Antibody Fv variants against yeast LST7

The site on Saccharomyces cerevisiae LST7 posed a mixed chemical problem. Hydrophobic side chains lay among acidic and basic ones across loops, helices and a strand, so a binder had to cover nonpolar surface without burying charges unpaired. Nothing was assayed, and all structures and effects on binding were predicted by a model.

Target sequence: MSSTVISLAHFCDKHGPRIISVTQSAEKGTLGEELLVPDYPTESYCESCLLQFPEESTRSMRCFIEDVPFITTQYSSIRYQLLNSIIKRAFSEETMIYDNMPFIFFDDLRGLNLVIGFKLYDENARGNERRYCFILTVDSRSHDDSMKMLSEHWNFIIGGFDKMIAYIKNIHKSEFLGKNKTVENNLETLNNNAFIGSYLRANKSKFGRNLVSLTDDKFLFVRIHKWNSFLLHTVMNENKLP

Starting design: VH: QITLKESGPTLVKPTQTLTLTCTFSGFSLKTSGVAVSWIRQPPGKALEWLASIYQEDTTKNNPSLKSRLTVTKDTSKNQVVLTMTNMDPVDTATYYCARLQEWVYFDYWGQGTLVTVSS VL: DIQMTQSPSSLSTSVGDRVTITCRASQGISSYLAWYQQKPGKAPKLLIYVASSLQSGVASRFSGSGSGTDFTFTISSLQPEDVATYFCQQFYSWPRTFGQGTKLEIK

Predicted complex (target, then binder):
């Protein structure tokens, strides 16, 4: 069981800090099935909190890199209390400016955490924006080992998060600009859109959209899973000393 | 190297049950979004997806075939088996097995096997 | 079921020519379409997914475009090894469905 995990979290208008996805590894040669079983019912999540894969009912993904299983789920039953404490601390941190500037916090309760926050525009969100962060968590009892691992991989992890955040921001910007340029010139269509829009607003119990909707990328969480798995695998391999 | 190969009878009589085996290598069904799938092509016609099987025997079947299809796997042999009941001459086709990737597209295919249904 | 209709059903053209094949879905499928190449006696090969993304190892002369219901597959400069039948496939919903194919030949 790896002590290092990567989380994607956001500040939900309805629920406060929430994990959207957590990527973890299990022991080489195992299937990691203990990480695949979410106990939490997803039907009670709002749209902005949901982890979505191309198969609509799927809320987890597993892959293998050199016989090591990497698993992404909406939450971790093994680390539930820890990760919830971490995201509450991260989103209450006054120095986090959601401008891709990393910050670190460490304590005995939460372990070592490297956090990079970012924002996306969402007209359905309070203040027209959604706050997100990627978090590398080292859940180890050894403070020295955690700091050594982080110092050896600092530039790699930050670069990895920056690249993924840049990707998300770019495809979100393209989707936003694309929607603004999609204009129906048909008067009947405009009337129907106004009527449908009124009904949709009246029927919405959701506040804002998940990342798949914000980017119009059905594969977004597949990409995030693969990216996080690659980052974790690299960190694990480079830390293997005799 | 990823490979798939179909095996089974090439001639089946009407009303009989067809059983085809796909032997695969180079990938695992334990990876999410990966399935072994059966796809057929009647002579001169479009490809038709029949069924897919994922890890832990989760399956999807083409509803147009009214439960005529059963797909099972034998992980000890890296084999997937298609069973199709009540064969009819219109079922004459080349049958392929293929790997479904990321729940969406078929990136590796077997060479196919022609199955003729006639008296 | 979503019906996929390709045009033309066959095409004969010269080496170096630009080739265009179209695929129309019976309903909107966003960009969730793939293109396959099947050479005679060979298994199909994935060329393009998500309407426009080239699969790894596929030559840059192949391209795709479109969204909604109308999609286009293009070979910018036909090569002799491109003789094949080309198929589109939607992955918007189950069952996955295919176009009837376009047979490409060289004059």
């Amino acid at each position: 069981m790896s002590s290092t995990v990567i989380s994607l979290a956001h500040f939900c208008d309805k629920h406060g800090p929430r994990i959207i996805s957590v990527t973890q590894s299990a022991e080489k040669g195992t299937l990691g099935e203990e990480l695949l079983v979410p106990d939490y019912p997803t039907e009670s999540y709002c749209e902005s909190c949901l982890l979505q894969f191309p198969e609509e009912s799927t809320r987890s993904m597993r892959c293998f890199i050199e016989d090591v299983p990497f698993i992404t789920t909406q939450y971790s039953s093994i680390r539930y209390q820890l990760l919830n404490s971490i995201i509450k601390r991260a989103f209450s941190e006054e120095t986090m400016i959601y401008d891709n500037m990393p910050f670190i916090f460490f304590d005995d309760l939460r372990g070592l955490n490297l956090v990079i926050g970012f924002k996306l525009y969402d007209e359905n969100a309070r203040g027209n924006e959604r706050r997100y962060c990627f978090i590398l968590t080292v859940d180890s009892r050894s403070h020295d080992d955690s700091m050594k691992m982080l110092s050896e991989h600092w530039n790699f992890i930050i670069g990895g998060f920056d690249k993924m955040i840049a990707y998300i921001k770019n495809i979100h910007k393209s989707e936003f600009l694309g929607k603004n340029k999609t204009v129906e010139n048909n008067l009947e269509t405009l009337n129907n859109n106004a009527f449908i829009g009124s009904y949709l607003r009246a029927n919405k119990s959701k506040f804002g959209r998940n990342l798949v909707s914000l980017t119009d990328d059905k594969f977004l969480f597949v990409r995030i899973h693969k990216w996080n798995s690659f980052l974790l695998h690299t960190v694990m391999n480079e830390n293997k000393l005799p | 190297q990823i490979t798939l190969k179909e095996s089974g009878p090439t001639l089946v009589k009407p009303t009989q049950t067809l059983t085809l085996t796909c032997t695969f290598s180079g990938f695992s069904l334990k990876t999410s979004g990966v399935a072994v799938s059966w796809i057929r092509q009647p002579p001169g016609k479009a490809l038709e997806w029949l069924a897919s099987i994922y890890q832990e025997d989760t399956t999807k079947n083409n509803p147009s075939l009214k439960s005529r299809l059963t797909v099972t796997k034998d992980t000890s042999k890296n084999q997937v088996v298609l069973t199709m009941t009540n064969m009819d001459p219109v079922d004459t086709a080349t049958y392929y097995c293929a790997r479904l990737q990321e729940w969406v597209y078929f990136d590796y295919w077997g060479q196919g096997t022609l199955v003729t249904v006639s008296s | 079921d979503i019906q996929m209709t390709q045009s033309p059903s066959s095409l004969s053209t010269s080496v170096g020519d630009r080739v265009t094949i179209t695929c129309r879905a019976s309903q909107g499928i966003s960009s969730y379409l793939a293109w396959y190449q099947q050479k005679p006696g060979k298994a199909p090969k994935l060329l393009i997914y998500v309407a426009s993304s080239l699969q790894s190892g596929v030559a840059s002369r192949f391209s795709g475009s479109g969204s909604g219901t109308d999609f286009t597959f293009t070979i910018s400069s036909l090569q002799p090894e491109d003789v094949a039948t080309y198929f589109c496939q939607q992955f918007y919903s189950w069952p996955r469905t295919f176009g009837q194919g376009t047979k490409l030949e060289i004059k």

Binder residues carry the prefix VH or VL, and unprefixed residues belong to LST7. Numbering is sequential along each chain and follows no antibody scheme.

In the starting model, VH S32 hydrogen-bonded to the strand backbone at R62, and VH W103 lay against F53, P54, E55, T58 and M61. Salt bridges joined VH K60 to E55 and VH E102 to K226, while VL covered K218 and F219. Each mutant was built on and compared with the working design, the best one up to that point.

1. The VH E102D, VL Y32W mutant was judged a greatly impaired binder in prediction. VH E102, in CDR-H3, had touched V222 and paired with K226, while VL Y32, in CDR-L1, had rested on K218. The mutant could not be placed reliably on LST7. Either the shorter acid or the larger ring may have spoiled the fit, and neither was kept.

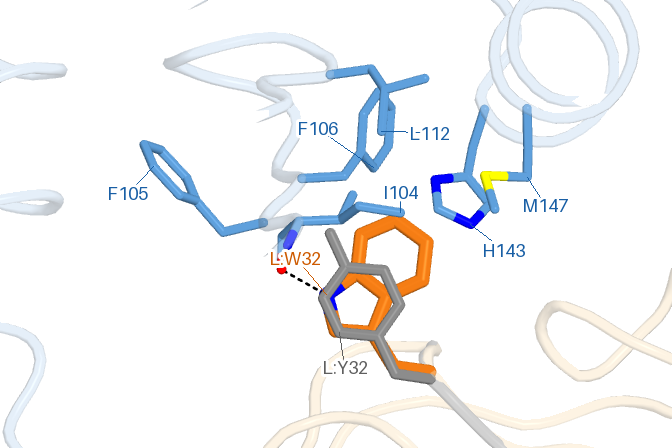
VL Y32W is shown with the old binder laid onto the new pose, the old side chain in gray, the new one in orange, and target residues including I104, F105 and F106 in blue. Here and below, any dashes link polar atoms that lie close in one sampled model; the discussion ignores those that don't recur across predictions.

2. VH K30W with VH E102S on this target: a probable large impairment. VH K30, in CDR-H1, had lain against L31 and F64, with its backbone hydrogen-bonded to R62. No dependable binding mode emerged. Serine could not have kept the salt bridge to K226, and tryptophan may have crowded the strand. The start remained the working design.

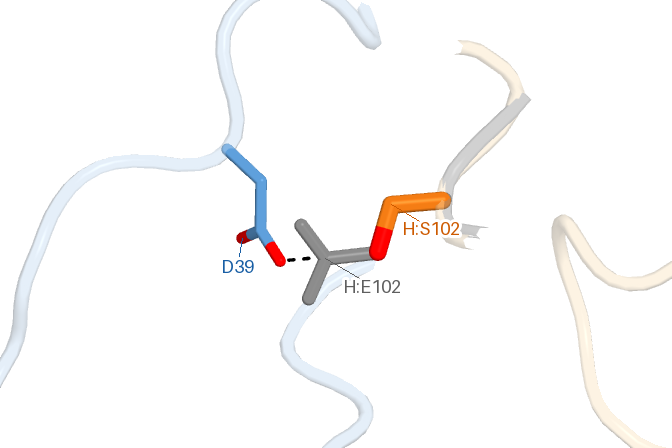
VH E102S is shown with target D39, the old binder overlaid on the new pose.

3. VH E102N with VL Y32D was evaluated for binding, and the computed call was strongly unfavorable. The pair removed the charge facing K226 and the ring beside K218, and the model settled on no clear complex. An acid near K218 apparently did not make up for these losses. Both mutations were dropped.

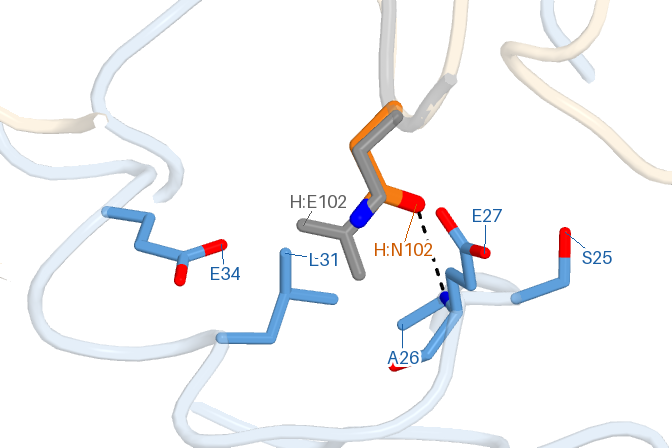
VH E102N is shown with target E27, L31 and E34, the old binder overlaid on the new pose.

4. For the VH K60R, VH E102D mutant, the predicted verdict was an improved binder. VH R60, in CDR-H2, kept the salt bridge to E55. VH D102 still met V222 and K226 and now touched F219. Elsewhere, VH V104 gained contact with P54, and VL F91 lost its packing against F219. Arginine's broad guanidinium group may have held E55 better, or the shorter acid may have seated CDR-H3 more snugly. Aspartate, also present in mutant 1, was evidently acceptable in this setting. This became the working design.

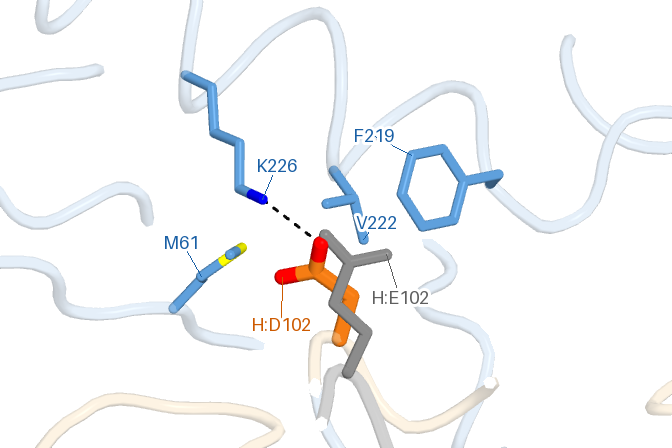
VH E102D is shown with target M61, F219, V222 and K226.

5. VH R60K with VH W103Y was a probable large impairment. The indole of VH W103, in CDR-H3, had spanned the surface from F53 and P54 to M61 and V222. Tyrosine may have covered too little of it, although the partner of E55 changed as well. The new contacts were too uncertain to read, and the mutant was set aside.

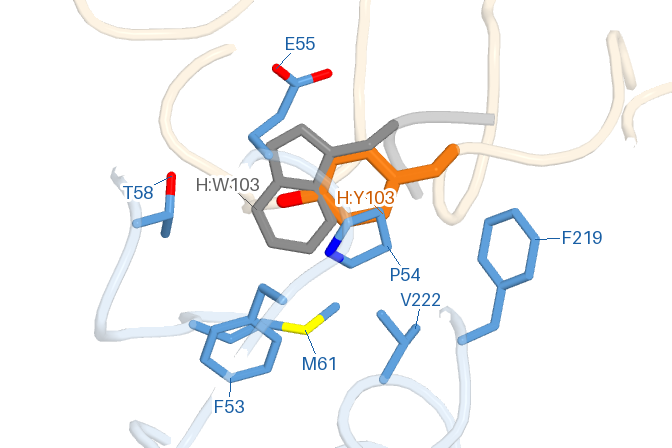
VH W103Y is shown with target F53, P54, M61 and V222.

6. VH R60K with VL Y32F drew a strongly unfavorable call from the model. In the working design, VL Y32 had both packed against K218 and hydrogen-bonded to its backbone. Phenylalanine kept the ring but lacked the hydroxyl, a plausible cost alongside the loss of arginine at E55. No trustworthy complex resulted, and the working design stood.

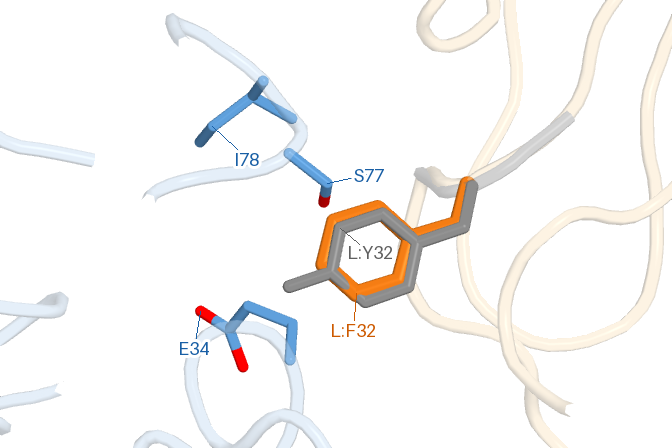
VL Y32F is shown with target E34, S77 and I78, the old binder overlaid on the new pose.

7. The verdict on VH R60K with VL F91N was much weaker predicted binding. VL F91, in CDR-L3, had only grazed K218, so its target contacts did not explain why the mutant lacked a definite pose. The ring may have supported neighboring loops, or the lysine facing E55 may have been responsible. Neither mutation was kept.

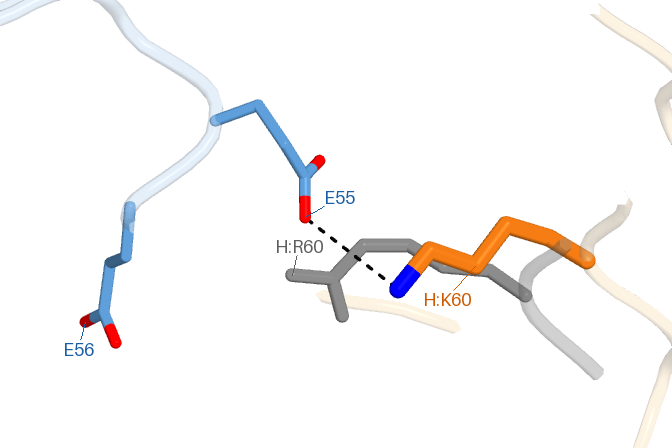
VH R60K is shown with target E55 and E56.

8. VH R60K with VH D102N on this target: a probable severe impairment. Asparagine resembled aspartate in shape but offered K226 no countercharge. The mutant had no reliable placement and was dropped. Because mutants 5 to 8 all carried VH R60K, that mutation could have contributed to every loss, and none of its companions could be blamed alone.

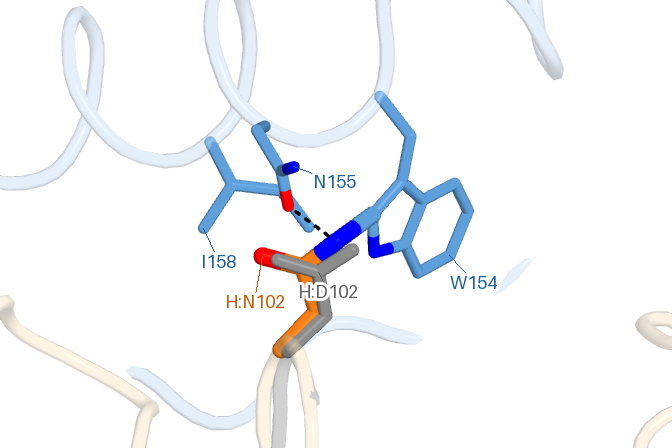
VH D102N is shown with target W154, N155 and I158, the old binder overlaid on the new pose.

9. VH K30R with VH V104T was evaluated, and the predicted effect was favorable. VH R30 kept the backbone hydrogen bond to R62, but lost contact with F64 and brought its positive charge near that of R62. VH T104, in CDR-H3, stayed on F219 and left P54. These local changes did not explain the gain, which may have come from a shift in VL. There, VL Y32 gained a hydrogen bond to D217 and, along with VL F91, came to rest on F219, although VL S30 lost a hydrogen bond to D216. Both mutations entered the working design.

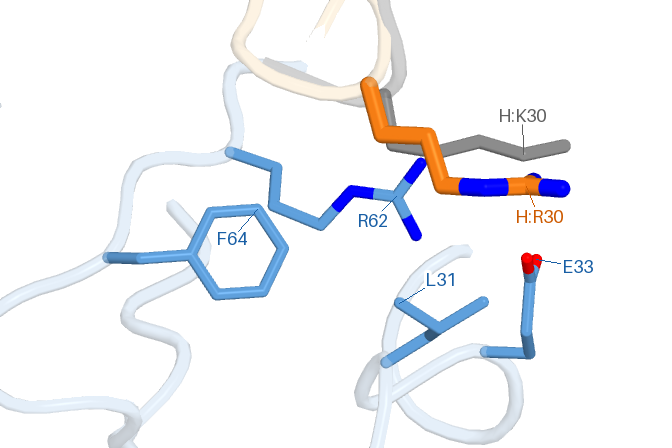
VH K30R is shown with target L31, E33, R62 and F64.

10. The VH R30G, VH T104V mutant was predicted to be a greatly impaired binder. Its position on LST7 was unresolved. Valine had been compatible with F219 in earlier working designs, which cast more suspicion on glycine. It could in principle keep the backbone hydrogen bond to R62, but may have left CDR-H1 too flexible. The working design was unchanged.

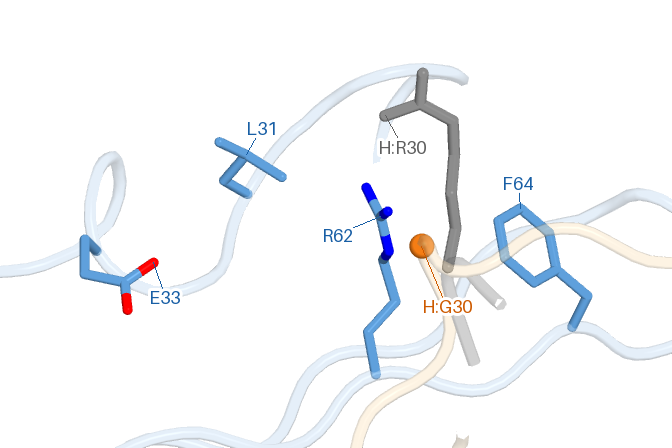
VH R30G is shown with target L31, E33, R62 and F64.

11. VH Q55K with VL V50R amounted to a probable large impairment. VH Q55, in CDR-H2, had hydrogen-bonded to R62, and VL V50, in CDR-L2, had just reached R223. Each mutation put a positive charge opposite a target arginine, so repulsion was a likely reason that no convincing complex formed. Both were discarded.

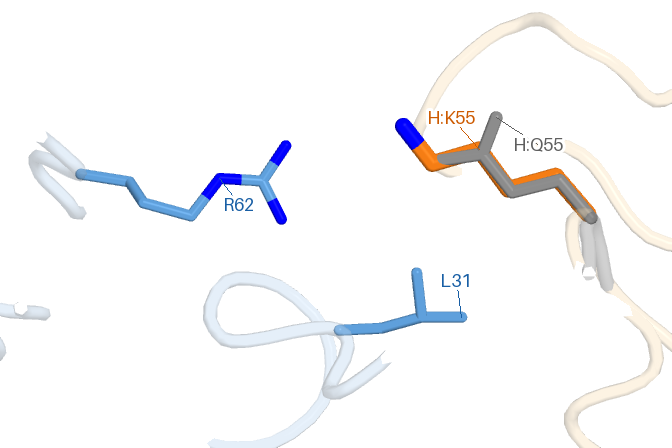
VH Q55K is shown with target L31 and R62, the old binder overlaid on the new pose.

12. For VH S32W with VL F91M, the computed call was strongly unfavorable. The small VH S32, in CDR-H1, had fitted against M61 and hydrogen-bonded to the R62 backbone, where an indole probably had no room. Methionine also replaced the ring that lay on F219. The model gave no firm pose, and neither mutation was retained.

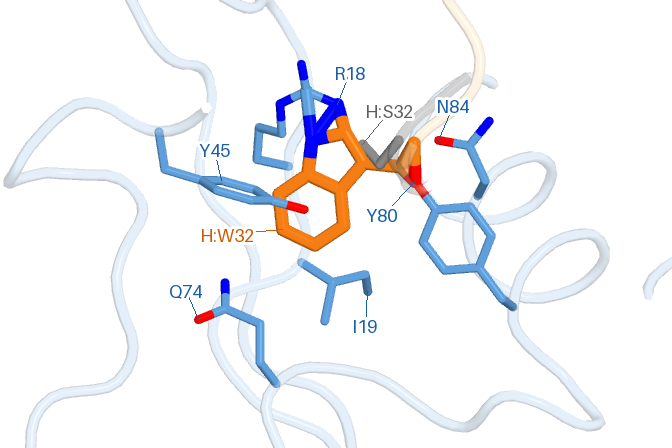
VH S32W is shown with target R18, Y45 and Y80, the old binder overlaid on the new pose.

13. The VH Q55W, VL V50E mutant was predicted to be a greatly improved binder. VH W55 traded the hydrogen bond to R62 for packing against L36 and R62, and VL E50 formed a salt bridge with R223. VH R30 moved clear of the charge of R62 and paired with D67, while VH D102 added packing against K226. An aromatic face and an acid seemed to suit the target arginines where the cations of mutant 11 had not, though their separate contributions were unknown. Both mutations were carried forward.

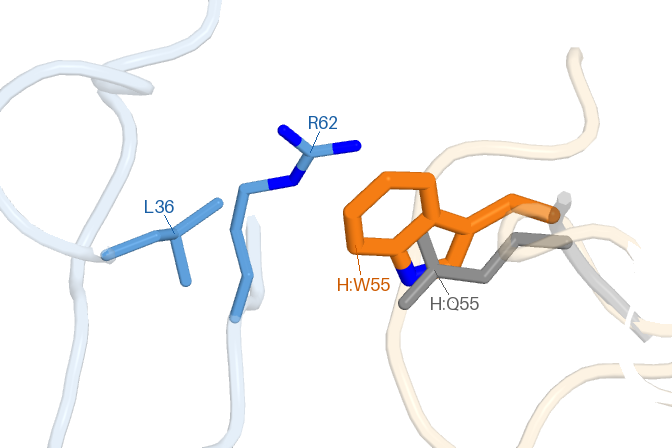
VH Q55W is shown with target L36 and R62.

14. VH S32Y with VH W103H on this target: a probable large impairment. No binding mode could be assigned with confidence. Tyrosine may have crowded the strand at R62, as suspected for tryptophan in mutant 12, while histidine offered a smaller, more polar ring to F53, P54 and M61. The mutant was set aside.

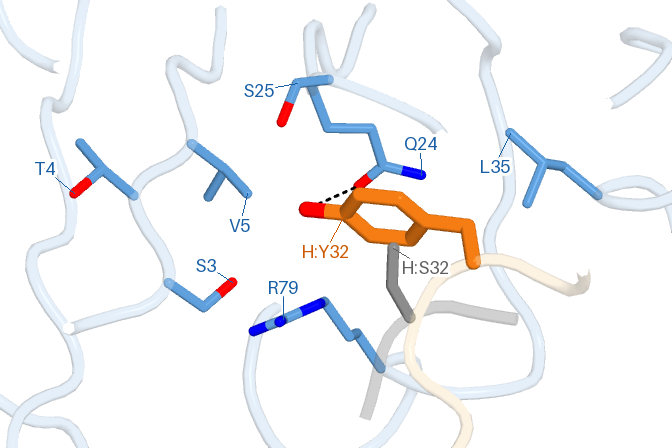
VH S32Y is shown with target Q24, L35 and R79, the old binder overlaid on the new pose.

Mutant 13 was the best design overall, with a confidently modelled interface and a predicted ranking far above the start. It carried VH K30R, VH Q55W, VH K60R, VH E102D, VH V104T and VL V50E.

Final design: VH: QITLKESGPTLVKPTQTLTLTCTFSGFSLRTSGVAVSWIRQPPGKALEWLASIYWEDTTRNNPSLKSRLTVTKDTSKNQVVLTMTNMDPVDTATYYCARLQDWTYFDYWGQGTLVTVSS VL: DIQMTQSPSSLSTSVGDRVTITCRASQGISSYLAWYQQKPGKAPKLLIYEASSLQSGVASRFSGSGSGTDFTFTISSLQPEDVATYFCQQFYSWPRTFGQGTKLEIK

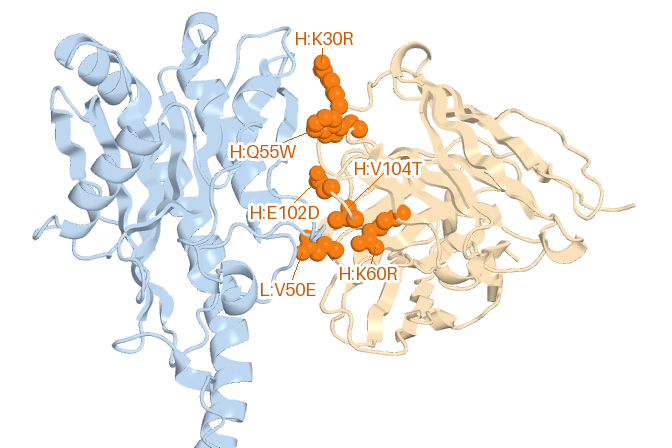
The final complex is shown with LST7 in pale blue, the binder in pale orange, and the side chains that differ from the start as orange spheres.

The predictions favored an aromatic core, with VH W103 on the patch around F53, P54 and M61, VH W55 against L36 and R62, and VL Y32, VL F91 and VL Y92 around K218 and F219. Small side chains completed the fit, VH S32 at the R62 backbone and VH T104 on F219. Around this core they favored matched charges: arginines at VH 30 and VH 60 for D67 and E55, and acids at VH 102 and VL 50 for K226 and R223.

They disfavored designs with bulk at VH 32, smaller rings at VH 103, glycine or tryptophan at VH 30, a neutral VH 102, lysine at VH 60 alongside VH D102, replacements for VL Y32 or VL F91, or cations facing R62 and R223. Since every mutant carried a pair of mutations, each preference at a single position remained an inference.